# Substitutions in a nanobody against a winged helix-turn-helix protein

The target was a winged helix-turn-helix domain-containing protein from Nitrosomonadales.

Target sequence: MEKIKPISQRLRLLELVRLQPFTTLDARRMGIMNPAQRISELCKQGHPIDTIKTWRTDERGHAHYVAMYVWNPQQKRQGELWN

Starting nanobody, numbered sequentially along the chain: EVQLVESGGGLVQTGDSLRLSCAASGSTSGIPVMAWFRQAPGKQRELVARVNDALITYYADFAKVRFTISRDTAKQTVYLQMSSLRPEDTAVYYCAVVQNFQVYWGQGTQVTVSS

This is the structural model for those sequences.
Amino acid sequence: MEKIKPISQRLRLLELVRLQPFTTLDARRMGIMNPAQRISELCKQGHPIDTIKTWRTDERGHAHYVAMYVWNPQQKRQGELWN
Amino acid sequence: EVQLVESGGGLVQTGDSLRLSCAASGSTSGIPVMAWFRQAPGKQRELVARVNDALITYYADFAKVRFTISRDTAKQTVYLQMSSLRPEDTAVYYCAVVQNFQVYWGQGTQVTVSS
């Protein structure tokens, strides 16, 4: 089984977060086992990603308090940031 | 897996309009976002616009005035209406969708704007 390089993982998460929010559970389902580190790296590169803690249910029905990642490009308009 | 087919590209003159289309087929349930990107020679692929399943849109700054994204939910087709085209809009335009938190790409359609 071939390992996915961190550069490829960062690019996949960056492409996704610009299009929709996602959680650490979602990223792990994509095969990215340390999404928090990848997001931290993207933030250090200047990408405007917010982290919001929320409850989500995994594939087995167990609830987890996880990070959700949201693109926030610093312009604030009435309710337009994400849907 | 979802499959994407772009169409509508071509060679046009400065000031012209074009309408790009991208039809999603195959396994099309659960497509929360459809989008257009472009890539000019020697440049990085950049987001042009996106639209979600509630029809909320977002545009890159360069596209806000001249481009309109729209989505036909029944056909699972996304459109990009481009007007007042300029030579700097010359690029391969790529359709993208999100399904199961994966980004899927079309093959791209060439748009060339001559001066």

All structures and changes in binding described here were computed predictions, not measurements.

## Round 1: R50L

R50L, in CDR2, was predicted to impair binding severely. The binder's Arg50 had hydrogen-bonded to the backbone of target Arg18 and rested against target Leu19, and with leucine there was no reliable bound pose. Leucine's side chain cannot donate a hydrogen bond, which may explain the loss.

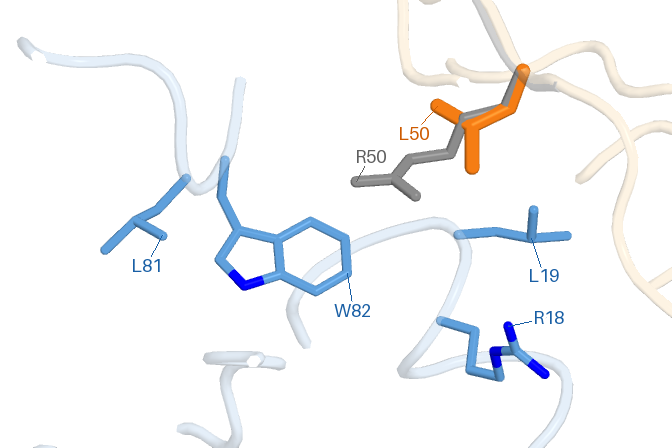
R50L is overlaid on the earlier design's pose, with the old side chain gray, the new one orange, and target Arg18, Leu19, Leu81 and Trp82 blue. Only one of the repeated predictions is pictured each time, with dashes for its possible hydrogen bonds; only those that persist from model to model count as bonds in the text.

## Round 2: N52Y

N52Y, also in CDR2, was expected to hurt badly. The binder's Asn52 had no consistent contact with the target, yet the tyrosine variant could not be placed with confidence. No lost contact explains this, though the ring may have needed more room than was available.

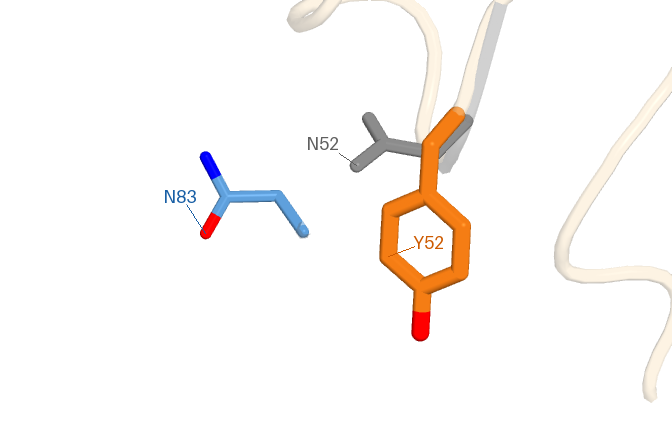
N52Y is overlaid on the earlier pose beside target Asn83.

## Round 3: V33T

With V33T in CDR1, predicted binding stayed about the same, so valine was retained. Threonine preserved valine's packing against target Leu19 and added a hydrogen bond to target Gln20. The side chains have nearly the same shape, and the new bond may only have repaid the cost of taking a hydroxyl out of water.

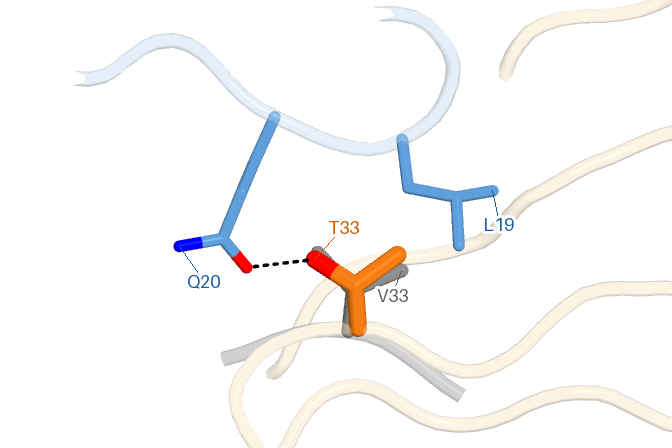
V33T is shown with target Leu19 and Gln20.

## Round 4: A35L

The CDR1 substitution A35L was predicted to impair binding greatly. The binder's Ala35 only grazed target Leu19, and leucine left the complex without a dependable pose. A light contact need not mean an empty pocket, and this space probably could not hold a much larger side chain.

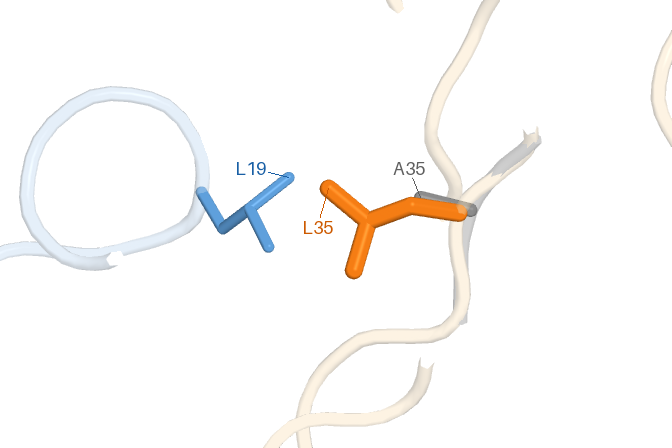
A35L is superimposed on the earlier pose next to target Leu19.

## Round 5: N52D

N52D was expected to make little difference and was not kept. Neither asparagine nor aspartate at this CDR2 position held a steady contact with the target. Taken with N52Y, this suggests that the position tolerated a negative charge more readily than added bulk.

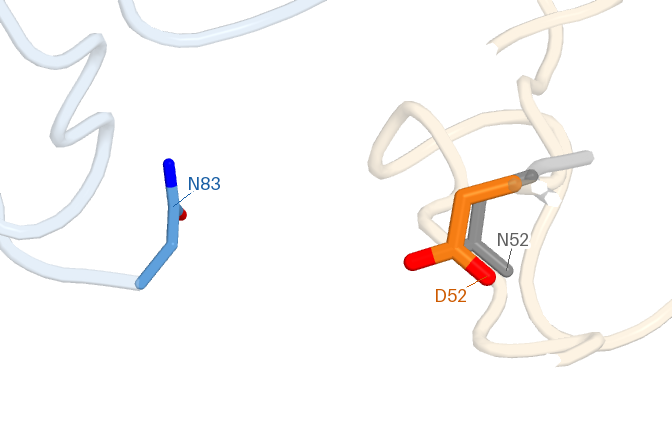
N52D is shown with target Asn83.

## Round 6: V33Y

V33Y was expected to hurt binding. The binder's Val33 had sat against target Leu19, whereas tyrosine gave no trustworthy binding arrangement. Since the similarly sized threonine had been tolerated, the aromatic ring was probably too large for this part of CDR1.

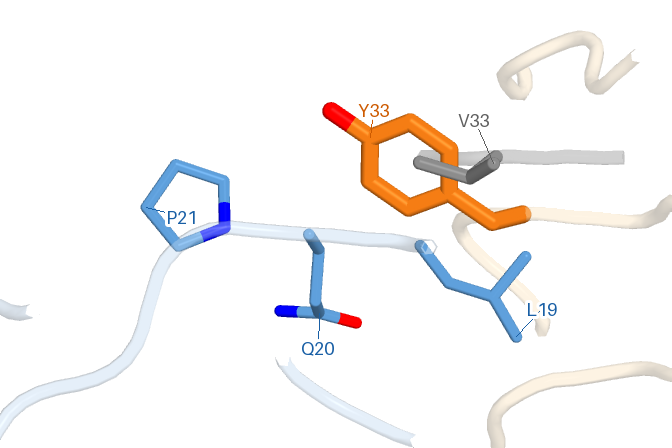
V33Y appears with target Leu19, Gln20 and Pro21.

## Round 7: P32H

P32H, in CDR1, left predicted binding essentially unchanged, and the starting design remained the running best. Proline had only brushed target Gln20, while histidine packed against it. Fuller contact with this polar loop residue apparently offered little net benefit.

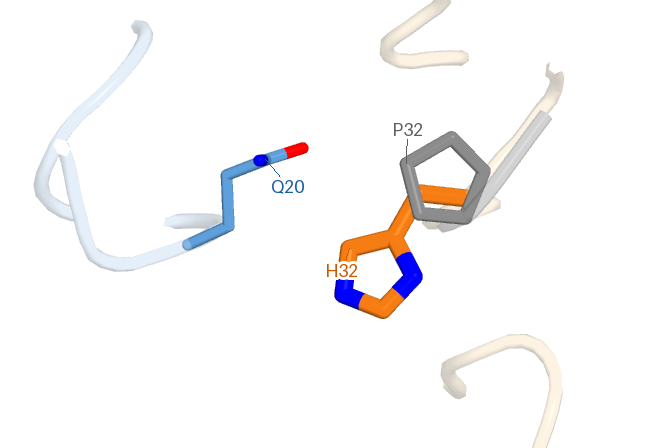
P32H is shown beside target Gln20.

## Round 8: R50K

R50K was predicted to improve binding and became the running best. Like arginine, the binder's Lys50 packed against target Leu19 and hydrogen-bonded to the backbone of target Arg18, but it also bonded to the backbone of Leu19.

These target residues lie at the end of a helix, where backbone carbonyls often lack partners and suit a positively charged donor. Lysine's compact ammonium group may have fitted among them better than arginine's broad, flat guanidinium.

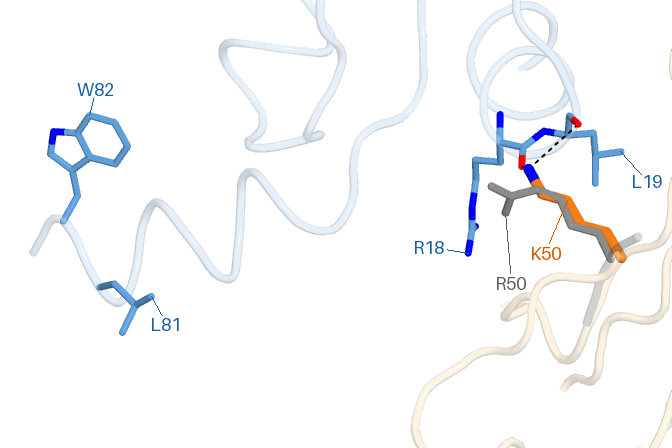
R50K is shown with target Arg18, Leu19, Leu81 and Trp82.

## Round 9: V98I

Made on the R50K design, V98I was expected to hurt severely. Val98 in CDR3 had been nestled against target Leu16 and Leu19, and the isoleucine variant had no convincing pose. Isoleucine is only one carbon larger, so the fit here was probably already tight.

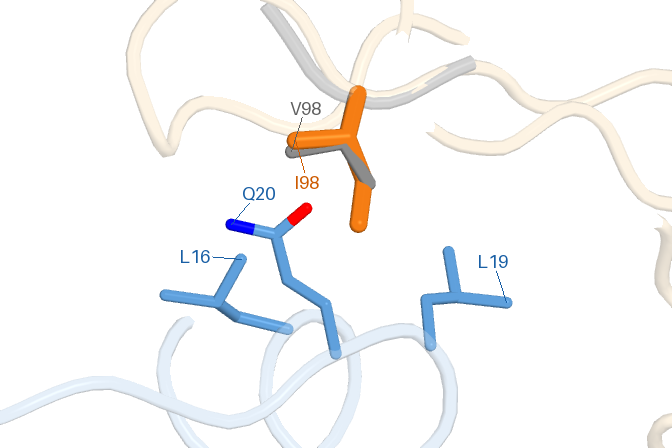
V98I appears with target Leu16, Leu19 and Gln20.

## Round 10: V33L

V33L was predicted to impair binding sharply. Both side chains packed against target Leu19, so the contacts alone do not explain the result. Alongside the threonine and tyrosine variants, it suggests that binder position 33 preferred a small side chain branched at the beta carbon.

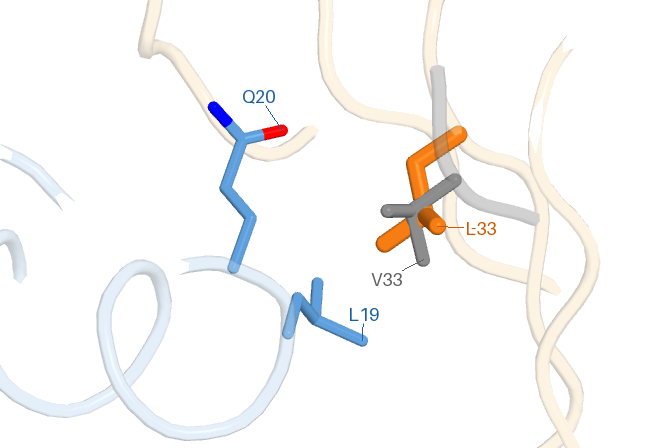
V33L is drawn with target Leu19 and Gln20.

## Round 11: F101L

F101L, in CDR3, was expected to help, and it joined R50K in the running best. Phenylalanine had lain against target Leu16, Phe22, Asp26 and Met30. Leucine gave up Phe22 while keeping the others, all of them helical residues. The gain therefore came with no new partner, and perhaps an aliphatic side chain matched this surface better than a rigid ring.

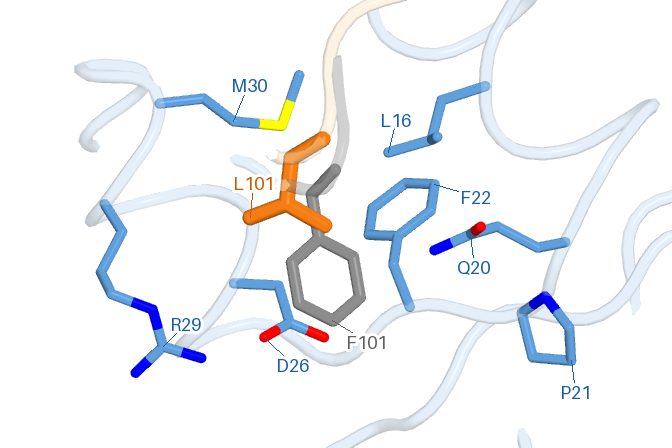
F101L is shown among target residues including Leu16, Phe22, Asp26, Arg29 and Met30.

## Round 12: Y58G

No real change in binding was predicted for Y58G in CDR2, and it was not carried forward. Tyrosine had made only glancing contact with target Pro73, and glycine made no lasting contact. The binder's Lys50 also lost its hydrogen bond to the backbone of target Leu19. The ring seemed dispensable, and the result cautions against crediting that bond alone for the gain from R50K.

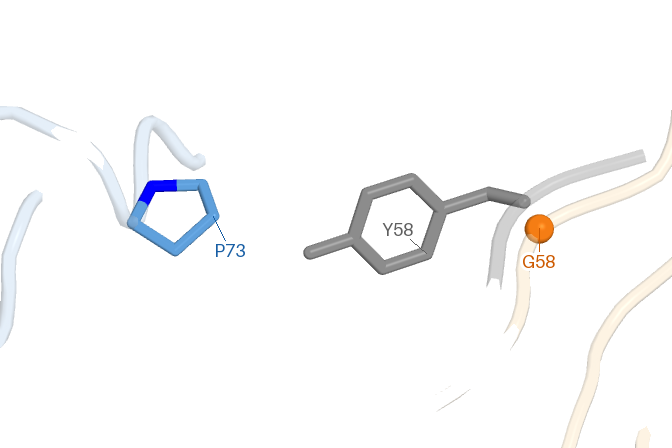
Y58G is shown near target Pro73.

## Round 13: K50Y

K50Y was predicted to impair binding heavily. The binder's Lys50 had bonded to the backbone of target Arg18 and Leu19, and tyrosine yielded no reliable pose. Tyrosine can donate a hydrogen bond, but it is neutral and rigid, and probably could not serve the helix end as lysine did.

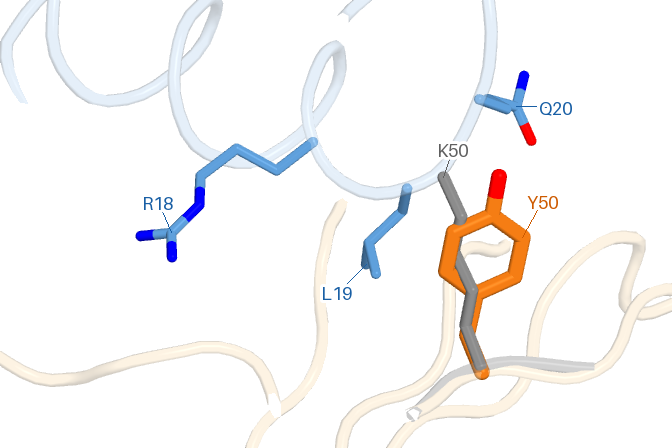
K50Y is overlaid on the earlier pose with target Arg18, Leu19 and Gln20.

## Round 14: V103L

The CDR3 substitution V103L was expected to hurt a great deal. Valine had packed against target Glu15 and Leu19. Leucine kept these and reached target Leu16 too, but the binder's Leu101 lost its own contact with Leu16. The longer side chain may have displaced its neighbour from a better position.

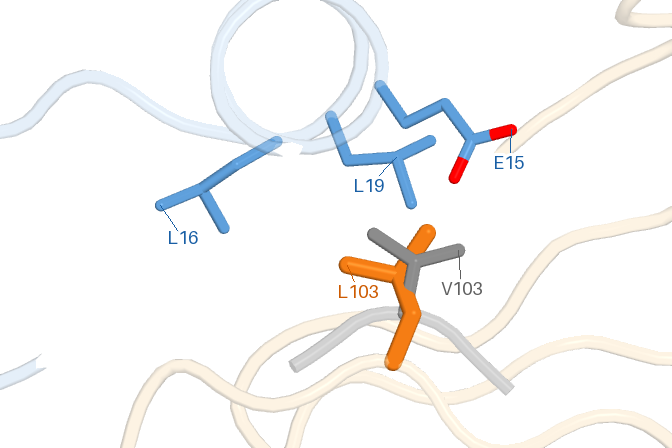
V103L appears with target Glu15, Leu16 and Leu19.

## Round 15: Y58R

Y58R was predicted to improve binding and was added to R50K+F101L as the running best. Where tyrosine had skimmed target Pro73, arginine hydrogen-bonded to the backbone of target Trp82 and packed against Trp82 and Asn83 in the C-terminal tail. The binder's Val33, Lys50 and Asn52 also gained contact with that tryptophan.

Arginine's reach and donor groups plausibly held the tail where other binder residues could gather around the indole ring. This apparently outweighed having the like charge of target Arg77 nearby.

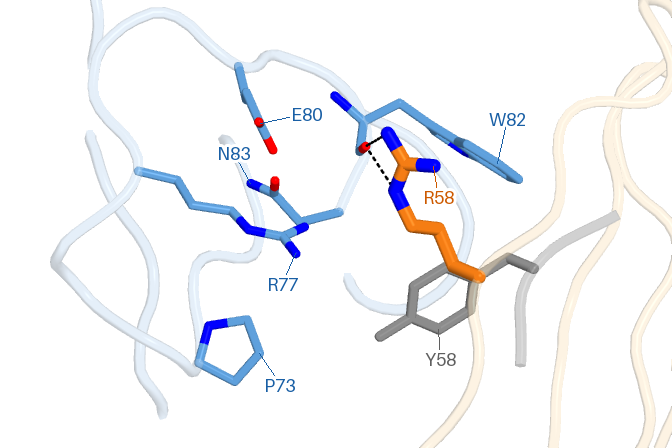
Y58R is shown with target Pro73, Arg77, Glu80, Trp82 and Asn83.

## Round 16: L101I

L101I was expected to hurt, so leucine stayed. In the running best, Leu101 touched target Leu16, Asp26, Arg29 and Met30. Isoleucine lost Leu16, which the binder's Val103 picked up instead. The same handover had accompanied V103L, suggesting that target Leu16 was better covered from position 101, and that isoleucine branched too near the backbone to do so.

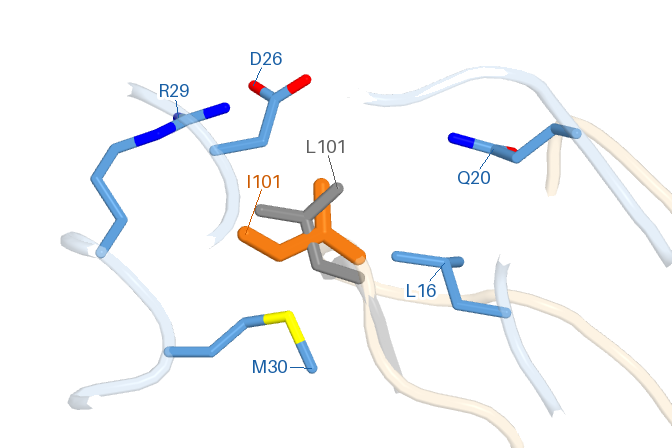
L101I is drawn with target Leu16, Gln20, Asp26, Arg29 and Met30.

## Round 17: K50E

K50E was predicted to impair binding drastically. The binder's Lys50 had bonded to the backbone of target Arg18 and Leu19 and leaned on target Leu19 and Trp82, while the glutamate variant could not be positioned reliably. A carboxylate cannot donate to backbone carbonyls and would probably be repelled by them. Every variant at this position was consistent with a need for a positively charged donor.

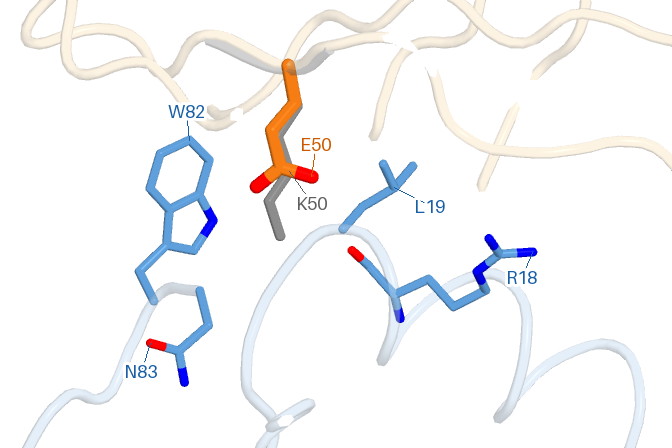
K50E is superimposed on the earlier pose with target Arg18, Leu19, Trp82 and Asn83.

## Round 18: R58M

R58M was expected to hurt binding. Methionine removed the like-charge pairing with target Arg77 but kept none of arginine's hold on target Trp82 and Asn83. The binder's Val33 and Ile56 also lost contact with Trp82. A long, flexible side chain without donor groups seemed insufficient to secure the tail.

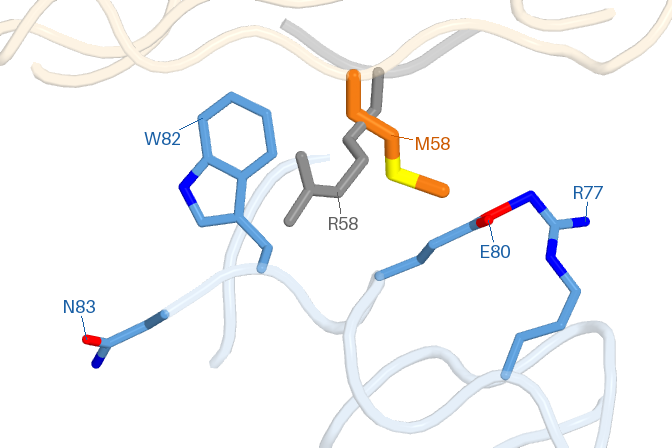
R58M appears with target Arg77, Glu80, Trp82 and Asn83.

## Round 19: I56E

I56E, in CDR2, was predicted to leave binding about where it was and was not adopted. Isoleucine had packed against target Trp82, which glutamate scarcely reached, while the binder's Lys50 gained a hydrogen bond to the backbone of target Asn83. The loss and the gain may have cancelled.

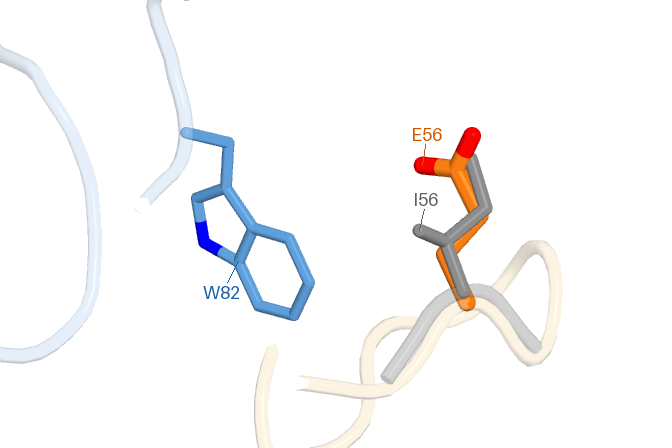
I56E is shown beside target Trp82.

## The final design: R50K+Y58R+F101L

The best design overall carried R50K+Y58R+F101L. It was predicted to bind far better than the starting nanobody, and its interface was modelled with confidence.

Final sequence: EVQLVESGGGLVQTGDSLRLSCAASGSTSGIPVMAWFRQAPGKQRELVAKVNDALITRYADFAKVRFTISRDTAKQTVYLQMSSLRPEDTAVYYCAVVQNLQVYWGQGTQVTVSS

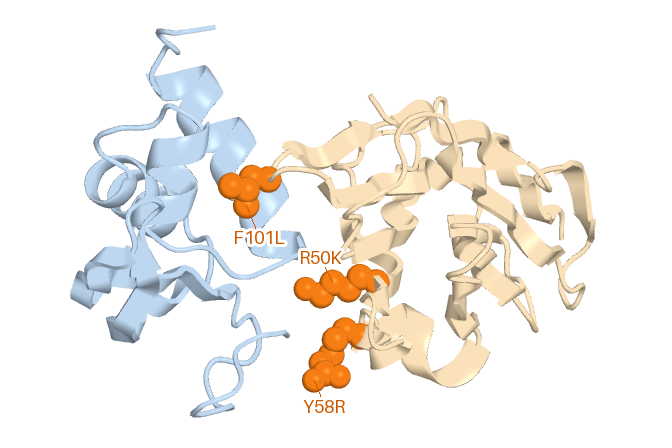
The whole final complex is shown with the target pale blue, the binder pale orange, and the side chains changed by R50K+Y58R+F101L as orange spheres.

## What this target wants from a binder

The predictions favored close packing around target Leu19, supplied by the binder's Val33, Val98, Val103 and framework Phe37. Framework Trp105 packed against and hydrogen-bonded to target Glu15, although neither framework residue was varied. Side chains at binder positions 33, 35, 98 and 103 did best kept small, since every enlargement tried there was expected to hurt.

Elsewhere on the binder, the predictions favored a positively charged donor at position 50, preferably lysine, facing the backbone of target Arg18 and Leu19. At position 101 they preferred leucine to phenylalanine or isoleucine for covering target Leu16, Asp26 and Met30. At position 58 they favored arginine, which engaged the target's tail while Val33, Lys50, Asn52 and Ile56 packed around target Trp82.

Besides crowding target Leu19, the changes to avoid were neutral or acidic residues at binder position 50, methionine in place of Arg58, and a bulky ring at 52. Extra contacts alone were a poor guide, as V33T and P32H each added contact with target Gln20 without improving predicted binding.